The target is a bacterial protein containing the C-terminal KH-like domain of the GTPase Der.

Target sequence: MDTSPLNDLVERSVRKNPMARFQNRSMSISYATQTGIKPPTFIFFVPHAKGVHFSYERYLMNAIRSEFGFDKVPIKLIFRKKR

Starting antibody Fv, numbered sequentially along each chain: VH: QVQLKESGPGLVQPSQTLSLTCTVSGFSDTDNYINWVRQATGRGLEWMGGVADNGKTDYNSALKSRLTITRDTSKSQVFLKMHSLQSEDTATYYCARDRPLPGSPRSIMDAWGQGTTVTVSS VL: DIQMTQSPASLSASLGETVTIECRASEDIYNVLAWYQQKPGKSPQLLIYNADTLETGVPSRFSGSGSGTQYSLKINSLQSEDVASYFCQHFFGLPYTFGGGTKLELK

The predicted pose of the binder on its target:
Amino acid sequence: MDTSPLNDLVERSVRKNPMARFQNRSMSISYATQTGIKPPTFIFFVPHAKGVHFSYERYLMNAIRSEFGFDKVPIKLIFRKKR
Amino acid sequence: QVQLKESGPGLVQPSQTLSLTCTVSGFSDTDNYINWVRQATGRGLEWMGGVADNGKTDYNSALKSRLTITRDTSKSQVFLKMHSLQSEDTATYYCARDRPLPGSPRSIMDAWGQGTTVTVSS
Amino acid sequence: DIQMTQSPASLSASLGETVTIECRASEDIYNVLAWYQQKPGKSPQLLIYNADTLETGVPSRFSGSGSGTQYSLKINSLQSEDVASYFCQHFFGLPYTFGGGTKLELK
């Protein structure tokens, strides 16, 4: 799918529920994109990959499923360090 | 109805290892994160750490070097081990279940065990 | 870590009075705050989450308010069964931290 709807969803999701800091450092998602379709796979660029708690990953996954209709398929989320 | 019960020794000697068990019943196995929280006289409540369904753990950095939390989902049990006990570790130890809040990445400790009092003799 | 500062440490009030307990976070917690009641010899019990939402079964004389770094618990028309210690807690991120508590007694 196009990246613009995905990044709009991510922006709304983070605004509604801000990310907690990791080791006293700010956390944000600078960019997200889909890299796979079997299964649908989404990459999120963050300052610290280890700083994304499993409950926040679940929150983003549920948001993607709800917005784009992936309710019955496995989806994969990948968090990578922004360079 | 969710019920949690802590068990373990009441009296421990300094430098020994504390071993506690939390037995959990009355809820679905999905999305249950179990916390350990302790309460010392005069020090209030302190979150120690927790463990998710998949065994992933989080620890209070102040305790991480001597604390291990594990779980056995087949027995609905969560375990706490804390090494190198000191008199400051005298407290009532609670386990508590997180309830996920819908549409949110947050969970709240809505069910607490009775607590078990641990005294570290000097 | 987010530090929670609670005041007063102790409070005496008469039946029927209204009391207010304050809680301050060291940084914004976006209303991600809980209040607990702990009666003597018992474990904490959840009263309020998300700053102002009552947990099921909690009497409506309890209310929560606040935003940003400043939050309050209010007990209207104090009852004898409200004698307890009260704690605030943020659950915005880990580690969870608690206020130092407020011990409420009857005059």
């Amino acid at each position: 799918m196009d990246t613009s709807p995905l990044n709009d969803l991510v922006e709304r999701s983070v605004r509604k529920n801000p990310m907690a800091r990791f080791q006293n450092r700010s956390m944000s998602i600078s960019y997200a994109t889909q890299t796979g379709i079997k299964p649908p796979t989404f990459i999120f660029f963050v300052p610290h990959a280890k700083g994304v708690h499993f409950s926040y990953e679940r929150y983003l996954m549920n948001a993607i499923r709800s917005e784009f209709g992936f309710d019955k398929v496995p989806i994969k989320l990948i968090f990578r360090k922004k360079r | 109805q969710v019920q949690l019960k802590e068990s373990g020794p009441g009296l421990v000697q300094p430098s020994q290892t504390l071993s506690l068990t939390c037995t959990v019943s009355g809820f679905s196995d999905t999305d249950n994160y179990i916390n350990w929280v302790r309460q010392a006289t005069g020090r209030g409540l302190e979150w120690m750490g927790g463990v998710a369904d998949n065994g992933k753990t989080d620890y209070n950095s102040a305790l991480k070097s001597r604390l291990t939390i594990t779980r056995d989902t087949s027995k609905s049990q969560v375990f706490l081990k804390m090494h190198s006990l000191q008199s400051e570790d005298t407290a009532t130890y609670y386990c508590a279940r997180d309830r996920p809040l819908p549409g949110s990445p947050r969970s709240i400790m809505d069910a607490w065990g009775q607590g078990t009092t641990v005294t570290v003799s000097s | 870590d987010i530090q929670m500062t609670q005041s007063p440490a102790s409070l005496s009030a008469s039946l029927g009075e209204t009391v207010t307990i304050e809680c301050r976070a060291s940084e914004d917690i976006y209303n991600v705050l809980a209040w607990y009641q702990q009666k003597p010899g018992k474990s904490p019990q959840l009263l309020i989450y998300n700053a102002d939402t009552l947990e099921t079964g909690v009497p409506s004389r309890f209310s929560g308010s606040g935003s940003g770094t400043q939050y309050s618990l209010k007990i209207n028309s104090l009852q004898s069964e409200d004698v307890a210690s009260y704690f605030c807690q943020h659950f915005f991120g880990l580690p969870y931290t608690f206020g130092g508590g407020t011990k409420l007694e009857l005059k």

All structures and outcomes here were predicted computationally, and none has been tested by experiment.

## Heavy-chain P105I

Heavy-chain P105I greatly reduced predicted binding relative to the starting design. Pro105, in CDR-H3, had nestled against target Asn17, Tyr56 and Tyr59 and made a backbone hydrogen bond to Ser55. With isoleucine there, the antibody could not be placed reliably.

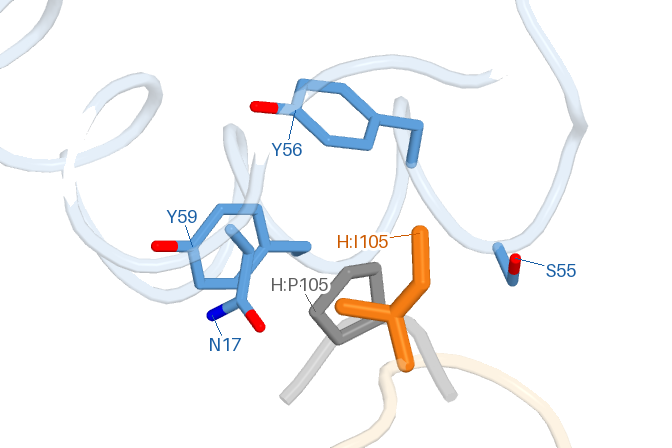
Heavy-chain P105I is shown with the old side chain gray, the new one orange, and target Asn17, Ser55, Tyr56 and Tyr59 blue. Each close-up shows one of several predicted models, with close polar atoms joined by dashes; the text goes by what most predictions agree on, which may be fewer bonds.

## Heavy-chain P105L

Heavy-chain P105L was also predicted to be strongly deleterious. Again, proline's contacts gave way to an uncertain binding mode. Since neither larger hydrophobic residue could stand in, the site probably depends on proline's compact ring or its restraint of the loop.

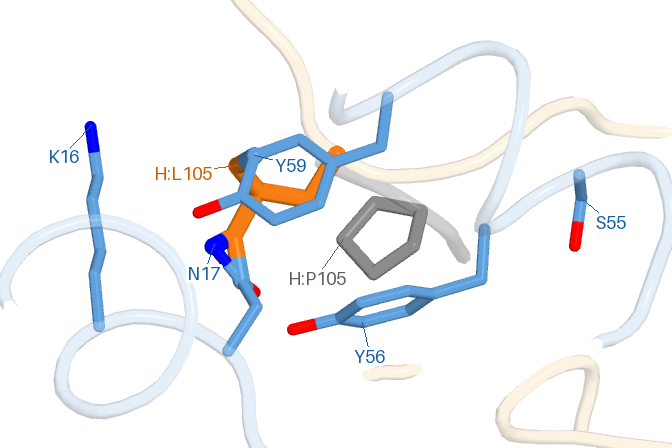
Heavy-chain P105L is shown with target Lys16, Asn17, Ser55, Tyr56 and Tyr59.

## Heavy-chain Y33W + light-chain G93L

The mutant with heavy-chain Y33W + light-chain G93L was predicted to bind far more weakly. Tyr33 in CDR-H1 had made no consistent contact, and Gly93 in CDR-L3 had only grazed target Ala20. No dependable complex emerged, and the sparse original contacts do not explain why, though either larger side chain might have caused crowding.

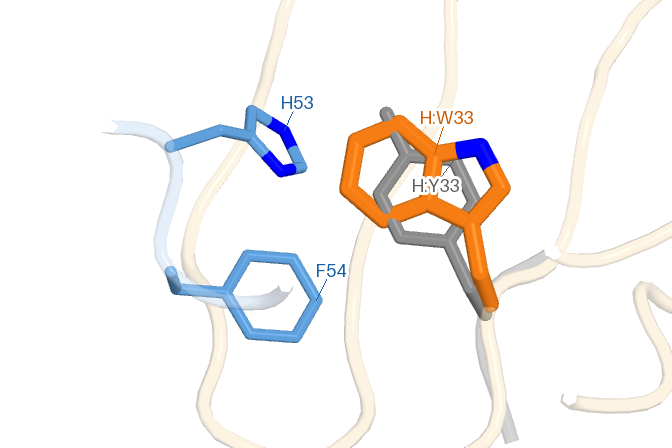
Heavy-chain Y33W is overlaid on the earlier pose beside target His53 and Phe54.

## Heavy-chain S107D

Heavy-chain S107D improved predicted binding, and this mutant became the running best. Ser107 in CDR-H3 had only brushed target Arg58, whereas aspartate formed a salt bridge with that helix residue. Pairing a carboxylate with the positive guanidinium likely explains the gain. Heavy-chain Tyr33 also came to rest against target His53.

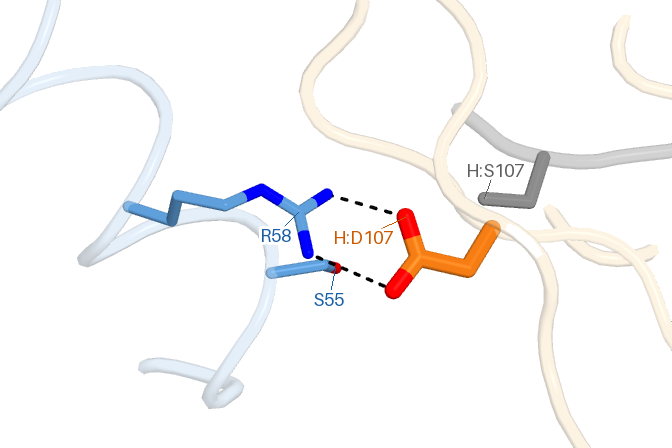
Heavy-chain S107D is shown with target Ser55 and Arg58.

## Heavy-chain D31F + R106Q

Heavy-chain D31F + R106Q was computed to be highly unfavorable. Asp31 in CDR-H1, originally salt-bridged to target Arg58, only skimmed Phe54 and Arg58 in the running best. Heavy-chain Arg106 had hydrogen-bonded to the backbone of target Pro18. The mutant had no trustworthy pose, perhaps because glutamine fell short of that backbone or because a negative charge near Arg58 was gone.

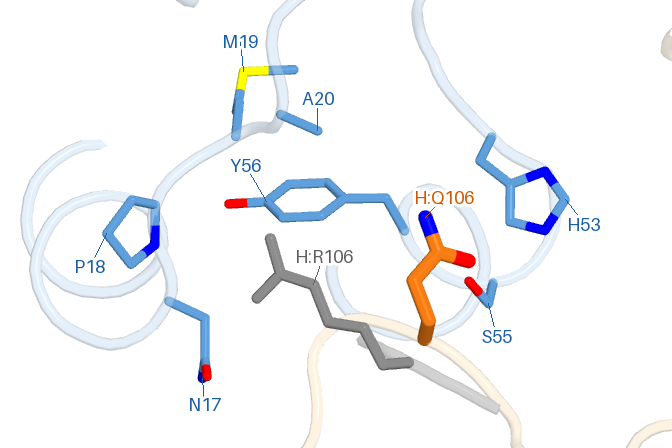
Heavy-chain R106Q is overlaid on the earlier pose with target Asn17 to Ala20, His53, Ser55 and Tyr56.

## Heavy-chain R106N + light-chain F92I

Predicted binding fell sharply with heavy-chain R106N + light-chain F92I. Both original residues had held the same target loop, Arg106 by its hydrogen bond and CDR-L3 Phe92 by lying against Pro18 and Ala20. The smaller replacements may have loosened that hold, but the complex was too uncertain to show new contacts.

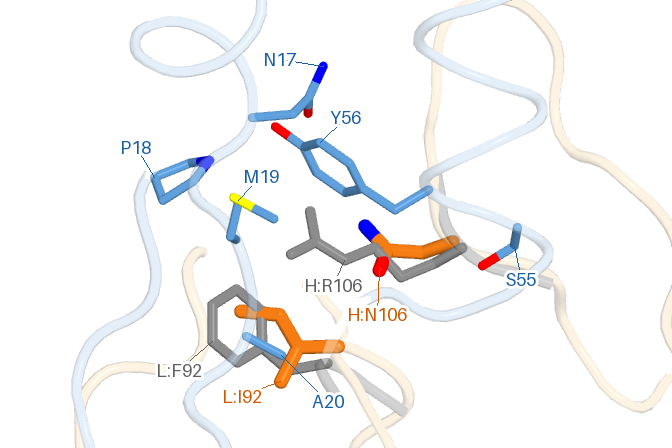
Heavy-chain R106N + light-chain F92I is shown with target Asn17 to Ala20, Ser55 and Tyr56.

## Heavy-chain D107G + light-chain L94M

Heavy-chain D107G + light-chain L94M was expected to hurt badly. Glycine removed the carboxylate paired with target Arg58, while methionine replaced a CDR-L3 leucine resting on target His53. No convincing pose remained. Losing the salt bridge is a plausible cause, although its effect could not be separated from the methionine's.

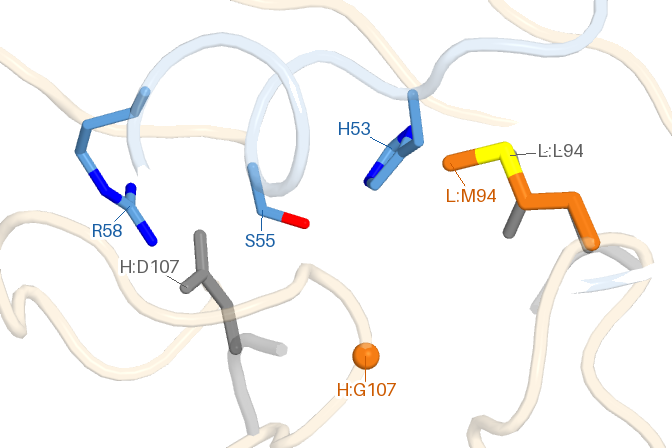
Heavy-chain D107G + light-chain L94M is overlaid on the earlier pose with target His53, Ser55 and Arg58.

## Light-chain F92L + G93I

With light-chain F92L + G93I, predicted binding was much reduced. The edits took the aromatic ring away from target Pro18 and Ala20 and put a branched side chain next door, leaving the binding mode unresolved. Lost ring contact or strain at the former glycine could each have contributed.

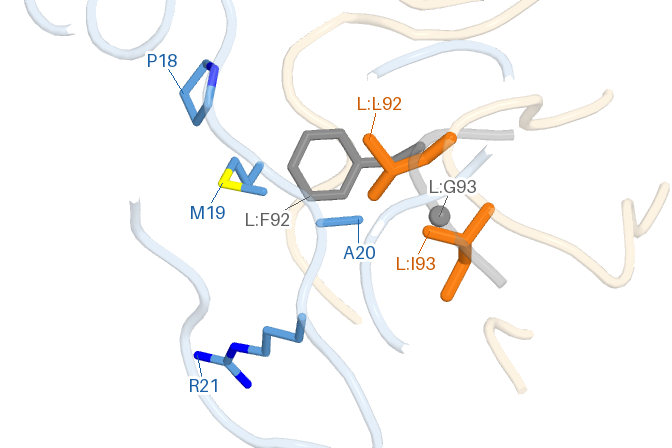
Light-chain F92L + G93I is shown with target Pro18, Met19, Ala20 and Arg21.

## Heavy-chain R106W + light-chain F92M

Heavy-chain R106W + light-chain F92M was predicted to be strongly deleterious. Trp106 lay against target Ala20, His53 and Tyr56 but lacked arginine's hydrogen bond to Pro18. Light-chain Met92 kept target Ala20 and lost Pro18. Heavy-chain Tyr33 and Ala52 also lost their packing against target His53 and Phe54, respectively. The indole's new contacts apparently could not repay these losses.

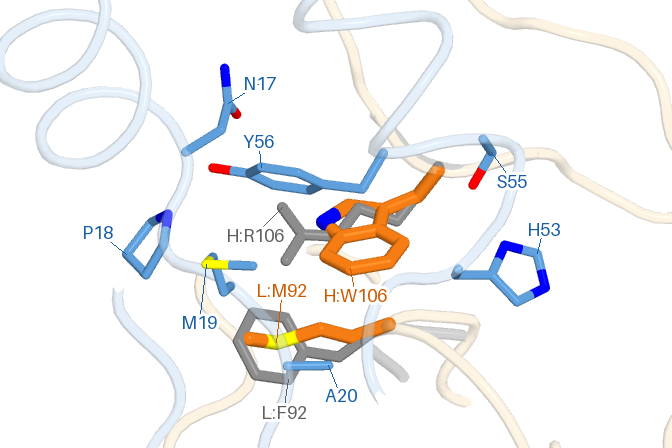
Heavy-chain R106W + light-chain F92M is shown with target Asn17 to Ala20, His53, Ser55 and Tyr56.

## Heavy-chain P100S + light-chain G93V

The mutant with heavy-chain P100S + light-chain G93V was predicted to bind much more weakly. Pro100 in CDR-H3 had leaned on target Arg58 and light-chain Gly93 had sat near target Ala20, but the mutant found no reliable placement. Serine may have relaxed CDR-H3, or position 93 may lack room for a side chain, though it was never edited alone.

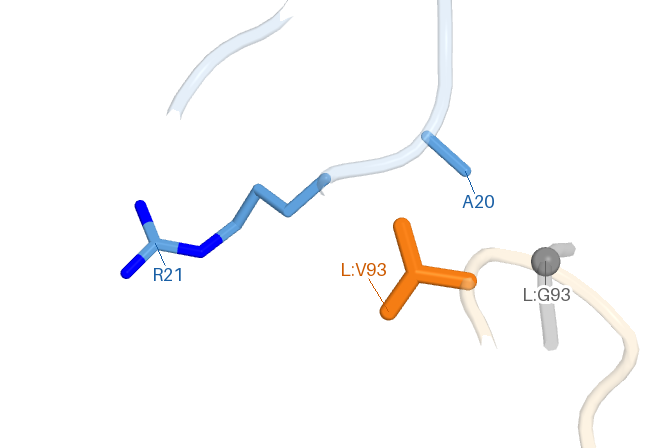
Light-chain G93V is overlaid on the earlier pose beside target Ala20 and Arg21.

## Light-chain E27R

Light-chain E27R was computed to be very unfavorable. Glu27 in CDR-L1 had formed a salt bridge with target Arg21, and the edit put two positive charges close together instead. Trading attraction for repulsion is the likely explanation.

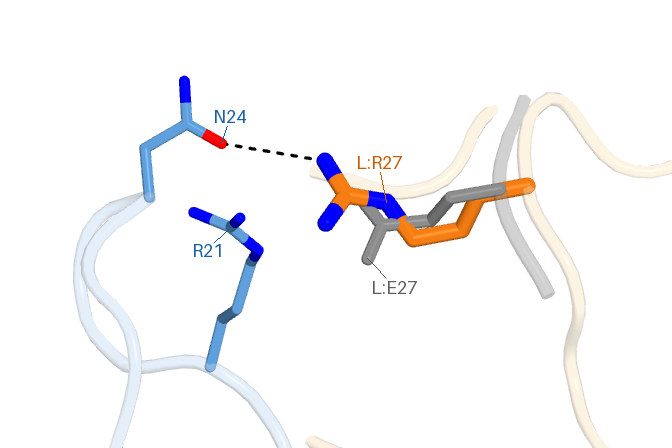
Light-chain E27R is shown with target Arg21 and Asn24.

## Heavy-chain G103I + light-chain F92Y

Heavy-chain G103I + light-chain F92Y reduced predicted binding, though less severely than the earlier losses. In CDR-H3, Gly103 had grazed target Asn17 and Tyr59, and isoleucine made similarly faint contact with Lys16 and Asn17. Light-chain Tyr92 held target Ala20 but lost Pro18, suggesting that even an added hydroxyl may disturb the ring's fit.

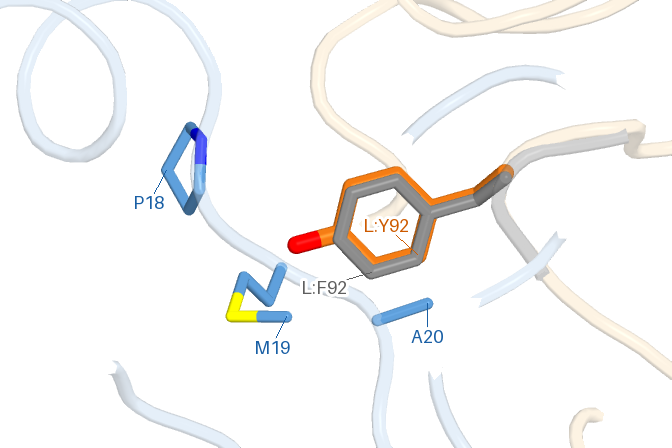
Light-chain F92Y is shown with target Pro18, Met19 and Ala20.

## Heavy-chain R106Q + light-chain Y96L

Heavy-chain R106Q + light-chain Y96L was expected to hurt substantially. The edits replaced the arginine bonded to target Pro18 and a CDR-L3 tyrosine in glancing contact with target His53, and no credible pose resulted. Glutamine's shorter reach may have mattered, but so might the missing tyrosine ring.

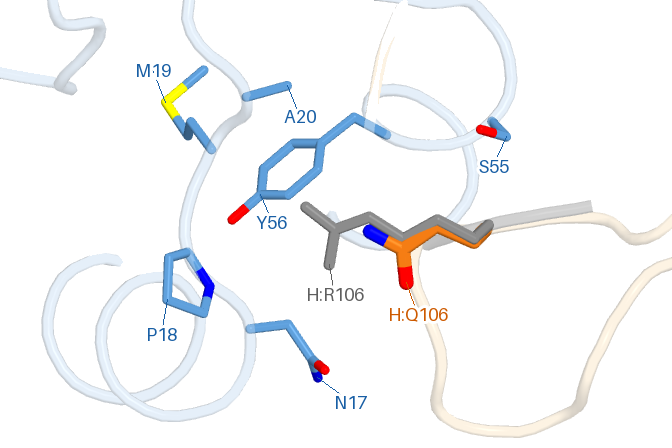
Heavy-chain R106Q is shown with target Asn17 to Ala20, Ser55 and Tyr56.

## Heavy-chain I34V + A52I

Heavy-chain I34V + A52I was predicted to be beneficial, and both edits joined S107D in the running best. Position 34 made no steady target contact before or after. In CDR-H2, Ile52 met target Phe54 as alanine had, plausibly covering more of the ring, although an indirect contribution from Val34 cannot be excluded. The gain came despite heavy-chain Tyr33 losing its packing against target His53.

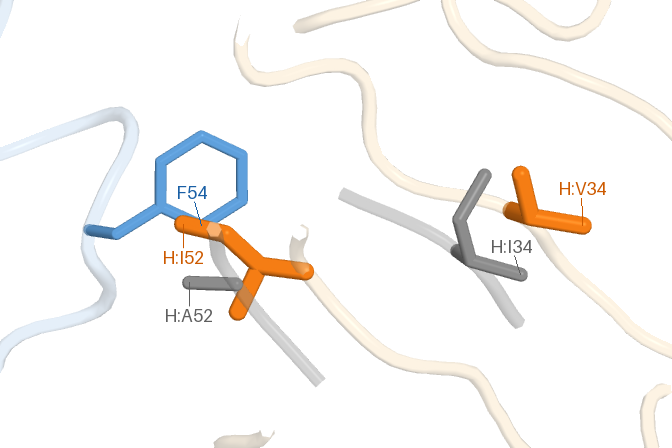
Heavy-chain I34V + A52I is shown with target Phe54.

## Heavy-chain G103D + R106Y

The mutant with heavy-chain G103D + R106Y was predicted to bind more tightly and became the running best. Asp103 made a backbone hydrogen bond to target Asn17, which glycine had only brushed. Tyr106 preserved the bond to the target's Pro18 backbone and added packing against Asn17. Elsewhere, heavy-chain Ser104 gained a backbone hydrogen bond to target Arg58, and light-chain Phe92 reached target Met19. Tyrosine may suit this loop by combining a ring with a well-placed donor, but neither edit was tested alone.

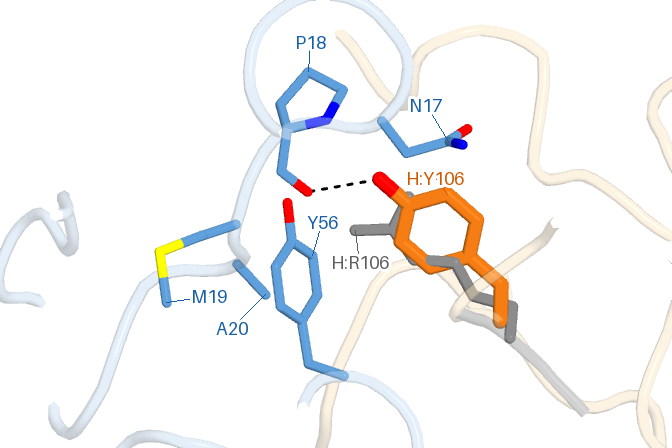
Heavy-chain R106Y is shown with target Asn17 to Ala20 and Tyr56.

## The design and its target

The overall best carried heavy-chain I34V + A52I + G103D + R106Y + S107D, with a confidently modelled interface and predicted binding far better than at the start.

Final sequence: VH: QVQLKESGPGLVQPSQTLSLTCTVSGFSDTDNYVNWVRQATGRGLEWMGGVIDNGKTDYNSALKSRLTITRDTSKSQVFLKMHSLQSEDTATYYCARDRPLPDSPYDIMDAWGQGTTVTVSS VL: DIQMTQSPASLSASLGETVTIECRASEDIYNVLAWYQQKPGKSPQLLIYNADTLETGVPSRFSGSGSGTQYSLKINSLQSEDVASYFCQHFFGLPYTFGGGTKLELK

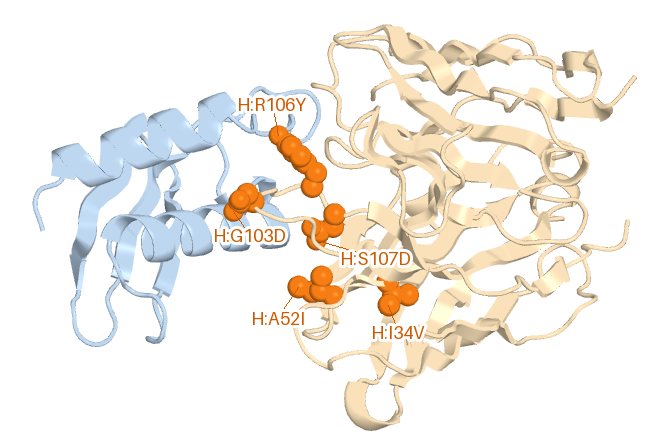
The whole final complex is shown with the target pale blue, the binder pale orange and the changed side chains as orange spheres.

The predictions favor a binder that grips both the target's Asn17 to Arg21 loop and its Phe54 to Tyr59 helix. On the heavy chain, that means proline at 105 between the two and an acidic residue at 107 facing target Arg58. Paired edits also support a larger aliphatic residue at 52 against target Phe54, with aspartate at 103 and tyrosine at 106 along Asn17 and Pro18. Heavy-chain Pro100 and Tyr33 look worth keeping, the latter having contacted target His53 and Phe54 in the final model.

On the light chain, the predictions favor glutamate at 27 opposite target Arg21 and, less certainly, phenylalanine at 92 and glycine at 93. The unedited light-chain Tyr30 added another ring against target Pro18. The changes to avoid appear to be a positive charge facing target Arg21, bulky aliphatic replacements for heavy-chain Pro105 or light-chain Gly93, and edits that give up the hydrogen bond or packing at target Pro18.